Side-chain swaps in a minibinder against Chironomini lysozyme

Target, lysozyme from Chironomini: MAFLKFFVLTILINCVNSEFYLSNLNATCLRCLCEGLTNCDVTRGCIDEYCGPFYISRIYWADAGKIVFNEDNPNRENAFSDCARDYQCSTRIVTNHMIKYAKDCNNDQVVDCLDYAAIHLNGFINCHIDLETLSYGKDFLDRFRKCKLY

Starting minibinder: QELSIEELLAIVQILLKIVSKKLKAAKKRKDDSGGDDEDADARISKLMDILMKLRFLQRQLKAAQDQGADPESLELARKAIAEAAEELLAQ

Backbone model:
């Protein structure tokens, strides 16, 4: 046990701290993201274990730090779904996720709202996949691009 | 010096085995104590969190095996795995 813990830690120590920023994750970007995902439908509840206007799963929420309403308890049964279904609370979940994983997914030399969308939809490891090549990505982009015009 | 998708998957699999063993032991300890043990409940909850984080990473790394991933994505994955490992070591 101790040897395995030490071995795993040793392999991972050779990390260079990467600079981390959230430029362009503003109120407009967050609104456009939920427009692309669900038309910002705050009434949708939970469908197939994805909840709220940002279509958030419990795994996504837990990895983002188990964000809950002020004075709520993350171990309470509905703490996740209550936060994920609320627009303001759910933007905190999304923001914390992007704090961990923001990067330039499309090599346009900036981290912008399209990168955040790709990270949200495909995950940070696979966010380079062009959303135009995916059926759900085309549907998302149709609504998302109309939002940017505003 | 950079870890490959296969090396990261191997580390995640090792960590998943460790967290699964710790979960099994924690659940048995709670059962042996009569099932009403808040410290055991907190430990189980924390181990479940670590399990979910590791499965999240595993799913993405498996999806990337066919198409690859860029070095920045792999470095972020390594950092997330390291965070989960540190949390697991604290248990």
């Amino acid at each position: 046990m101790a040897f395995l813990k030490f071995f795993v830690l040793t392999i991972l120590i050779n990390c260079v701290n990467s600079e981390f920023y959230l430029s362009n994750l503003n109120a407009t970007c967050l609104r456009c993201l939920c427009e692309g995902l669900t038309n910002c439908d705050v009434t949708r509840g939970c469908i197939d274990e994805y909840c709220g206007p940002f279509y958030i799963s419990r795994i996504y929420w837990a990895d983002a730090g188990k964000i809950v309403f002020n004075e709520d308890n993350p171990n309470r049964e509905n703490a996740f779904s209550d936060c994920a279904r609320d627009y303001q609370c759910s933007t905190r979940i999304v923001t914390n996720h992007m704090i961990k994983y923001a990067k330039d997914c499309n090599n346009d030399q900036v981290v912008d709202c399209l990168d955040y969308a790709a990270i949200h939809l495909n995950g940070f490891i696979n966010c380079h996949i062009d959303l135009e090549t995916l059926s759900y990505g085309k549907d998302f982009l149709d609504r998302f691009r109309k939002c940017k015009l505003y | 010096q950079e870890l490959s998708i296969e090396e990261l998957l191997a580390i995640v699999q090792i960590l998943l085995k460790i967290v699964s063993k710790k979960l099994k032991a924690a659940k048995k300890r709670k059962d042996d104590s009569g099932g009403d043990d808040e410290d055991a409940d907190a430990r189980i909850s924390k181990l479940m969190d670590i399990l979910m984080k590791l499965r999240f990473l595993q799913r993405q790394l498996k999806a990337a095996q066919d198409q690859g991933a860029d070095p920045e994505s792999l470095e972020l994955a390594r950092k997330a795995i390291a965070e989960a490992a540190e949390e697991l070591l604290a248990q």

All structures and binding changes described here are computational predictions, not experimental observations.

Round 1. S45Q/L76Q is predicted to be neutral for binding. On binder helix 3, L76 rests against target F124. Glutamine keeps that contact, reaches target Y101, and hydrogen-bonds to the Y101 backbone and to target K103. These bonds may only repay the cost of removing a polar group from water. On helix 2, S45 grazes target N75, while Q45 brushes both N75 and K66. The starting design remains the parent, the best design so far and the basis for the next round.

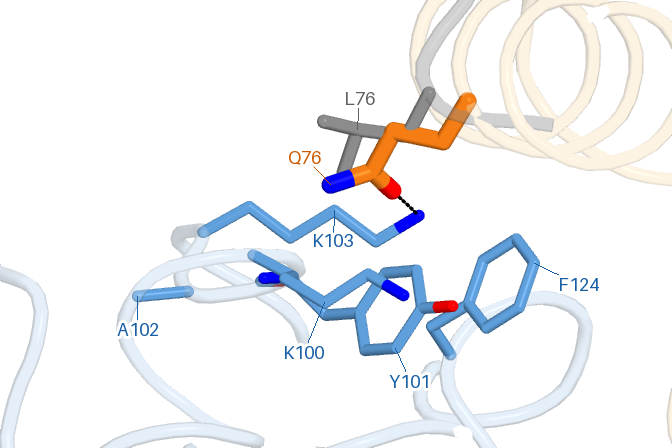
L76Q beside target Y101, K103 and F124, with the old side chain in gray, the new one in orange and target residues in blue. These views use one predicted model apiece and draw its polar contacts as dashes; only those that persist from model to model count as bonds in the text.

Round 2. I11F/E72K is a probable wash in the model. Position 11, on binder helix 1, has no lasting contact with the target as either isoleucine or phenylalanine. Position 72, on helix 3, lies against target K103 whether it is negative or positive, which suggests that charge matters little to this contact. Binder A77 loses touch with target I125, and the parent is kept.

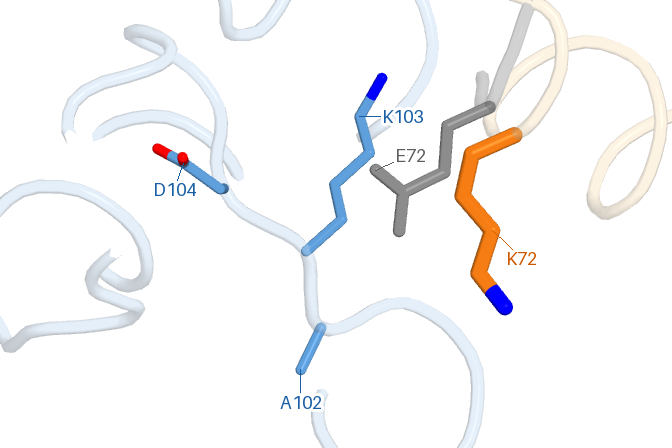
E72K beside target A102, K103 and D104.

Round 3. Following Q60R/A69E, the complex is predicted to be far less stable. In the parent, Q60 on helix 2 nestles against target loop residues G123, F124 and I125. It hydrogen-bonds to the backbone of F124 and I125, and its own backbone bonds to target N126. A69, in a binder loop, only skims target I125. The variant cannot be placed reliably on the target, so its contacts are unknown. A long, charged arginine plausibly fails to fit where the neutral amide does, although A69E may share the blame. Both swaps are dropped.

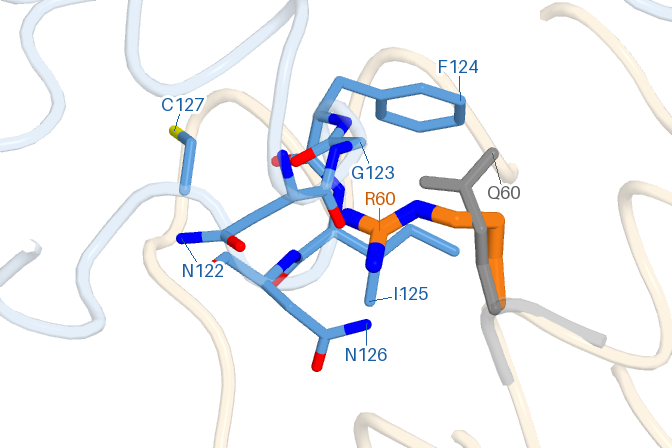
Q60R, laid onto the parent's pose, with target residues N122 to C127.

Round 4. The computed outcome of E72K/L89I for engagement of the target is essentially no change. Lysine at binder position 72 again preserves the contact with target K103. Near the end of helix 3, L89 has no stable partner, whereas I89 meets M1, L4 and V8 at the target's N-terminus. This added hydrophobic contact brings no evident benefit, and the parent stands.

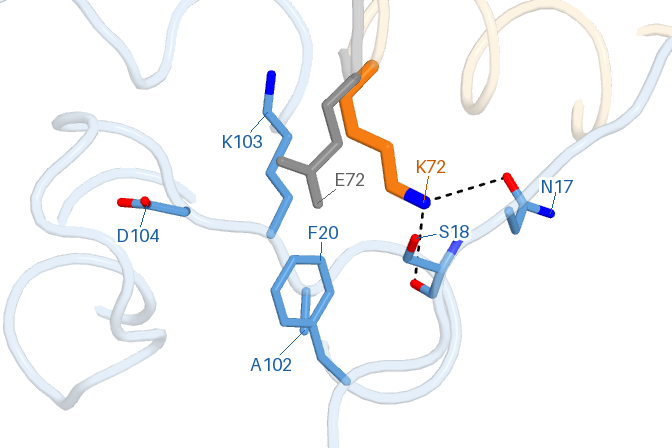
E72K with target A102, K103 and D104, along with N17, S18 and F20.

Round 5. K53L/F56Y has a favorable predicted effect on binding. On binder helix 2, F56 lies across target I59, D63 and Y101. Tyrosine retains these partners and extends to target H97, with which it forms a hydrogen bond. K53 only brushes target D63, and L53 is similarly marginal against D63 and Y101. Binder M52 also gains contact with target A62. Adding a hydroxyl while keeping the ring is a reasonable explanation, but its effect cannot be separated from that of a more hydrophobic residue at 53. The variant becomes the parent.

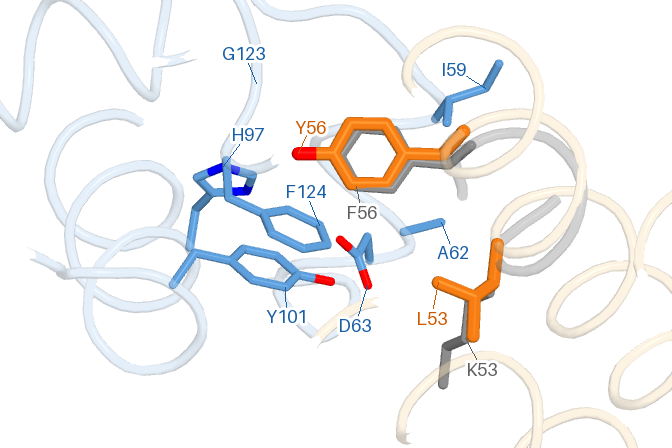
F56Y and K53L with target I59, A62, D63, H97 and Y101.

Round 6. Q60Y/A64L is a probable impairment of modelled binding, and a large one. Both positions are on binder helix 2, where Q60 hydrogen-bonds to the backbone of target F124 and I125, and A64 lightly touches target I125 and N126. The model finds no dependable binding mode for the variant. Tyrosine removes the amide and both swaps add bulk beside the same target loop, so lost bonds and crowding are each plausible causes. Neither swap is kept.

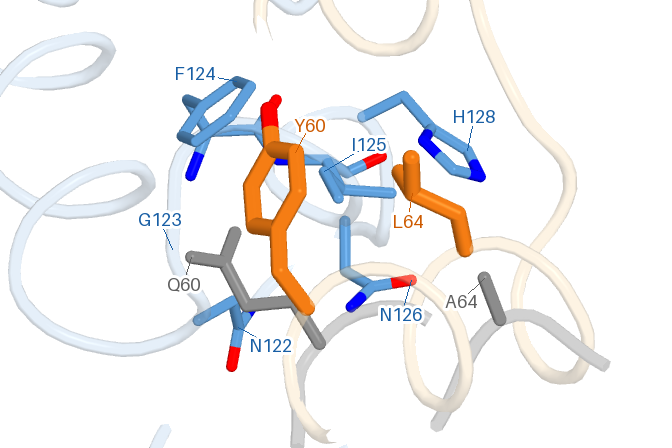
Q60Y and A64L, laid onto the parent's pose, with target N122 to N126 and H128.

Round 7. Following R59T/Q67F, the complex is expected to be about equally stable. On binder helix 2, R59 has only glancing contact with target Y50 and I59, which threonine gives up. F67 leans on target I129 just as Q67 does. Backbone hydrogen bonds appear from binder A64 to target N126 and from binder G68 to target H128, without a net gain. Neither swapped side chain seems decisive, and the parent is unchanged.

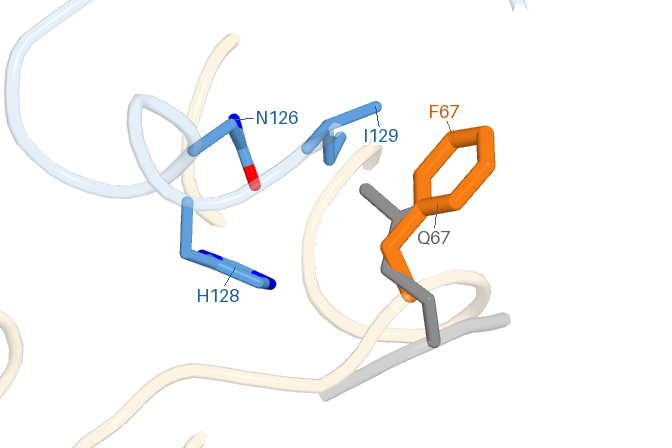
Q67F beside target N126, H128 and I129.

Round 8. The predicted outcome of D49Q/S73Y for engagement of the target is a large loss. In the parent, D49 on helix 2 forms a salt bridge with target K66. S73 on helix 3 sits against target I125 and hydrogen-bonds to target K103 and the backbone of F124. No trustworthy arrangement of the variant complex emerges. A tyrosine ring is probably too large for the space that serine occupies, though the loss of charge at 49 is not tested separately. The parent is retained.

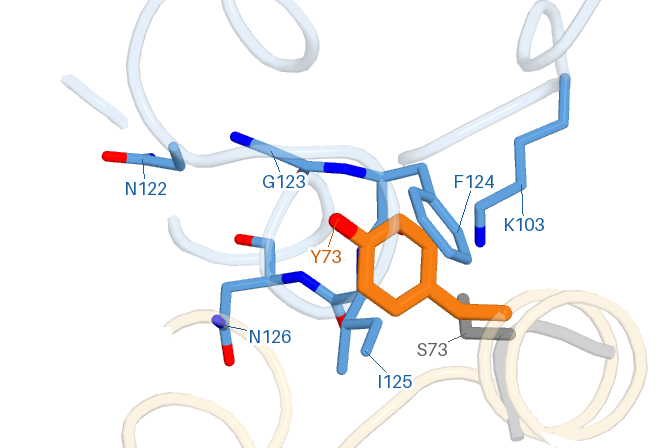
S73Y, laid onto the parent's pose, with target K103 and N122 to N126.

Round 9. M52E/A63T is computed to be strongly favorable for binding. On binder helix 2, M52 contacts target R58 and A62, whereas E52 lies against target I59. Further along, T63 settles onto target N126, which alanine hardly reaches. Binder D49 gains a salt bridge to target R58, and the backbones of binder Q67 and G68 bond to target H128. Meanwhile, binder Y56 loses its packing against target D63 and H97, as does binder Q60 against target F124. Changes this widespread suggest that the helix reseats itself, perhaps helped by threonine filling a gap, but neither swap can be credited alone. Both are carried forward.

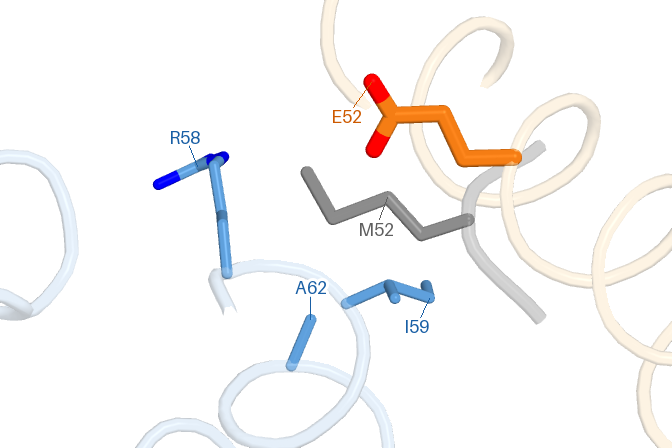
M52E beside target R58, I59 and A62.

Round 10. I44V/Q67E is a probable wash for predicted binding. Position 44 on binder helix 2 makes no persistent target contact before or after. E67 reproduces the contact of Q67 with target I129 and its backbone hydrogen bond to target H128, as might be expected of a similarly shaped residue bonding through its main chain. The swaps are not adopted.

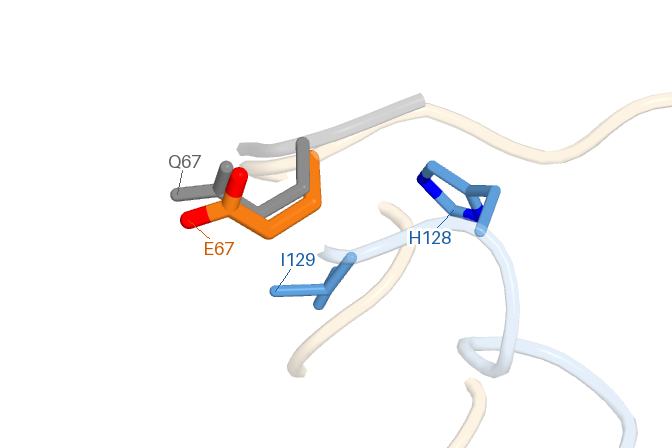
Q67E beside target H128 and I129.

Round 11. Following D49V/S73A, the modelled complex is more stable. Binder D49 gives up salt bridges to target R58 and K66, and valine rests against R58 instead. Binder A73 lacks the serine's hydrogen bonds to target K103 and the F124 backbone, but fits against K103 and I125. Binder Q60 gains a hydrogen bond to target N126 while losing its contact with G123 and its bond to the F124 backbone. Elsewhere, binder A80 reaches target Y101, binder E52 leaves target I59, and binder E83 comes near the like-charged target D63. The lost polar interactions may have been worth little once competition with water is considered, leaving compact nonpolar groups as the better fit. The pair enters the parent together.

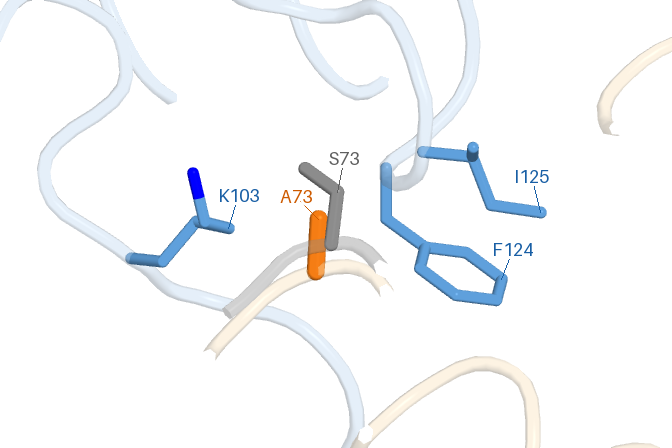
S73A beside target K103, F124 and I125.

Round 12. The expected outcome of Y56E/L76I for target engagement is a loss. Binder Y56 lies against target I59, whereas E56 finds no steady partner. Binder I76 keeps the leucine's contacts with target Y101 and F124 and adds K103. Binder A73 loses target I125, and binder A80 loses target Y101. Binder E52 regains target I59, and Q60 trades its new bond to target N126 for its earlier contacts with G123 and the F124 backbone. Replacing a ring with a carboxylate beside a hydrophobic residue is a likely cause, although the branched isoleucine may also disturb the seating of helix 3. The parent stays.

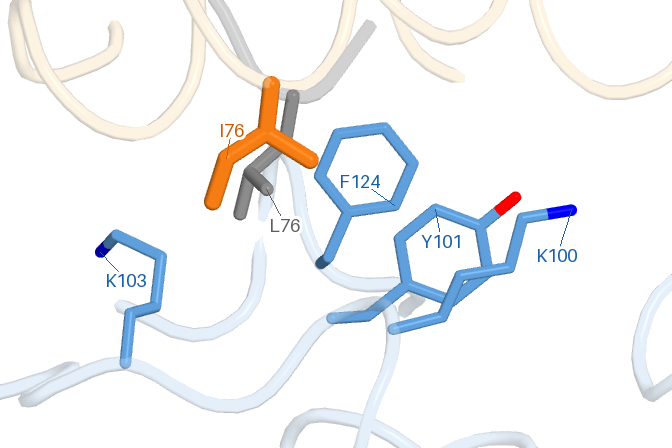
L76I with target K100, Y101, K103 and F124.

Round 13. E72M has a neutral predicted effect on binding. Methionine lies along target K103 as glutamate does. Together with the lysine of rounds 2 and 4, this suggests that binder position 72 accepts a long side chain whether acidic, basic or uncharged. E72 is retained.

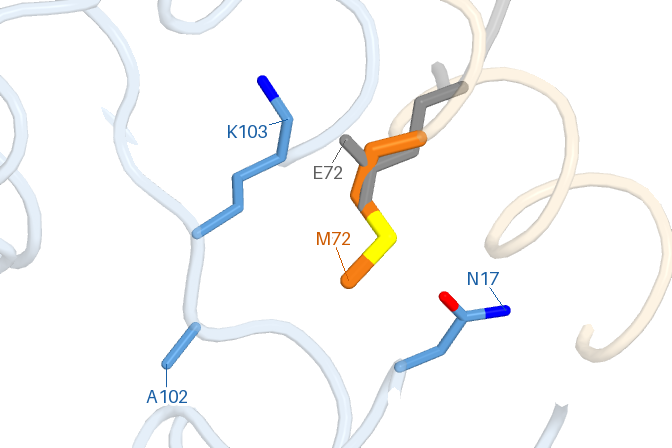
E72M with target N17, A102 and K103.

Round 14. Q60G/A73S is a probable severe impairment, according to the model. Binder G60 keeps the backbone hydrogen bond to target N126 but loses the side-chain bond to it and the contact with target I125. The restored binder S73 still touches I125 and again bonds to target K103. Binder E52 and L53 move onto target I59 as Y56 leaves it, and binder A80 parts from target Y101. Because earlier parents accommodate S73, the missing glutamine is the likelier main cause, and glycine may also loosen helix 2. The return to serine could still contribute. Both swaps are discarded.

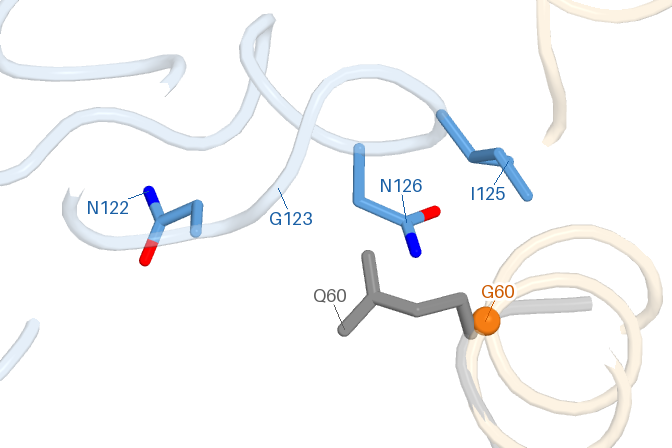
Q60G with target N122, G123, I125 and N126.

Round 15. Following L53F, the complex is predicted to be more stable. Leucine on binder helix 2 contacts target D63, while phenylalanine spans both D63 and I59. The gain belongs to this swap alone, and probably arises because the broader ring covers hydrophobic surface on target I59 that leucine leaves exposed. The variant becomes the parent.

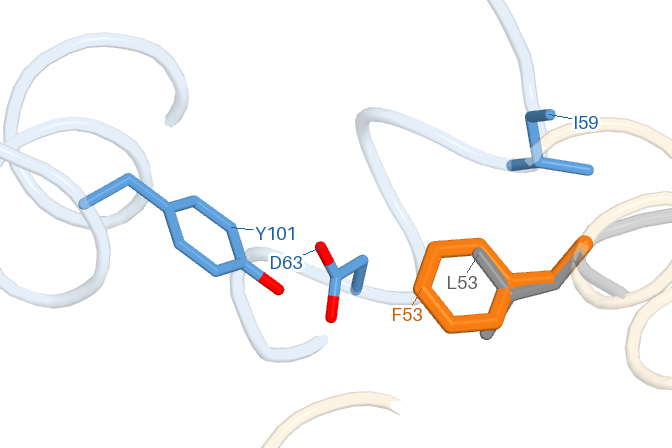
L53F with target I59, D63 and Y101.

The round 15 design is the best overall. It carries D49V/M52E/K53F/F56Y/A63T/S73A and is predicted to bind far better than the starting design, with a confidently modelled interface.

Final minibinder: QELSIEELLAIVQILLKIVSKKLKAAKKRKDDSGGDDEDADARISKLMVILEFLRYLQRQLKTAQDQGADPEALELARKAIAEAAEELLAQ

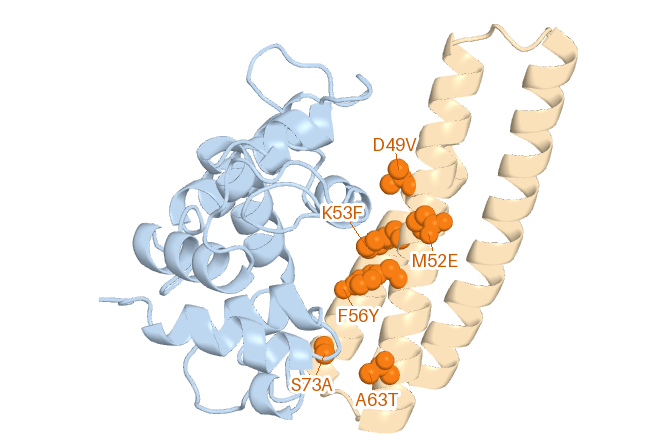
The final complex, with the target in pale blue, the binder in pale orange and the side chains that differ from the start as orange spheres.

The predictions favor a binder whose helices 2 and 3 hold the target segment from N122 to I129. Glutamine at binder position 60 appears central: in the final design it lies against target I125 and hydrogen-bonds to N126 and the N122 backbone. Every variant that replaces it, with arginine, tyrosine or glycine, fares far worse, though each carries a second swap. Around it, nonpolar binder residues L57, L61, L76, A77 and A80 cover target Y101, F124 and I125. Binder T63, which arrives with E52 in the largest predicted gain, meets target N126. Binder position 73 seems to need a small side chain, with alanine in the best design.

At the target helix bearing R58, I59 and D63, the predictions favor aromatic rings at binder positions 53 and 56, with the clearest evidence for F53, and they accept valine in place of a salt-bridging aspartate at 49. Binder D70 and E83 pair with target K103 and K100, respectively, but their importance is untested. The swaps tried at binder positions 11, 44, 45, 59, 67, 72 and 89 offer little, even where they add contacts. On these predictions, the changes to avoid are replacing Q60, adding bulk at 73 and exchanging the ring at 56 for an acidic side chain.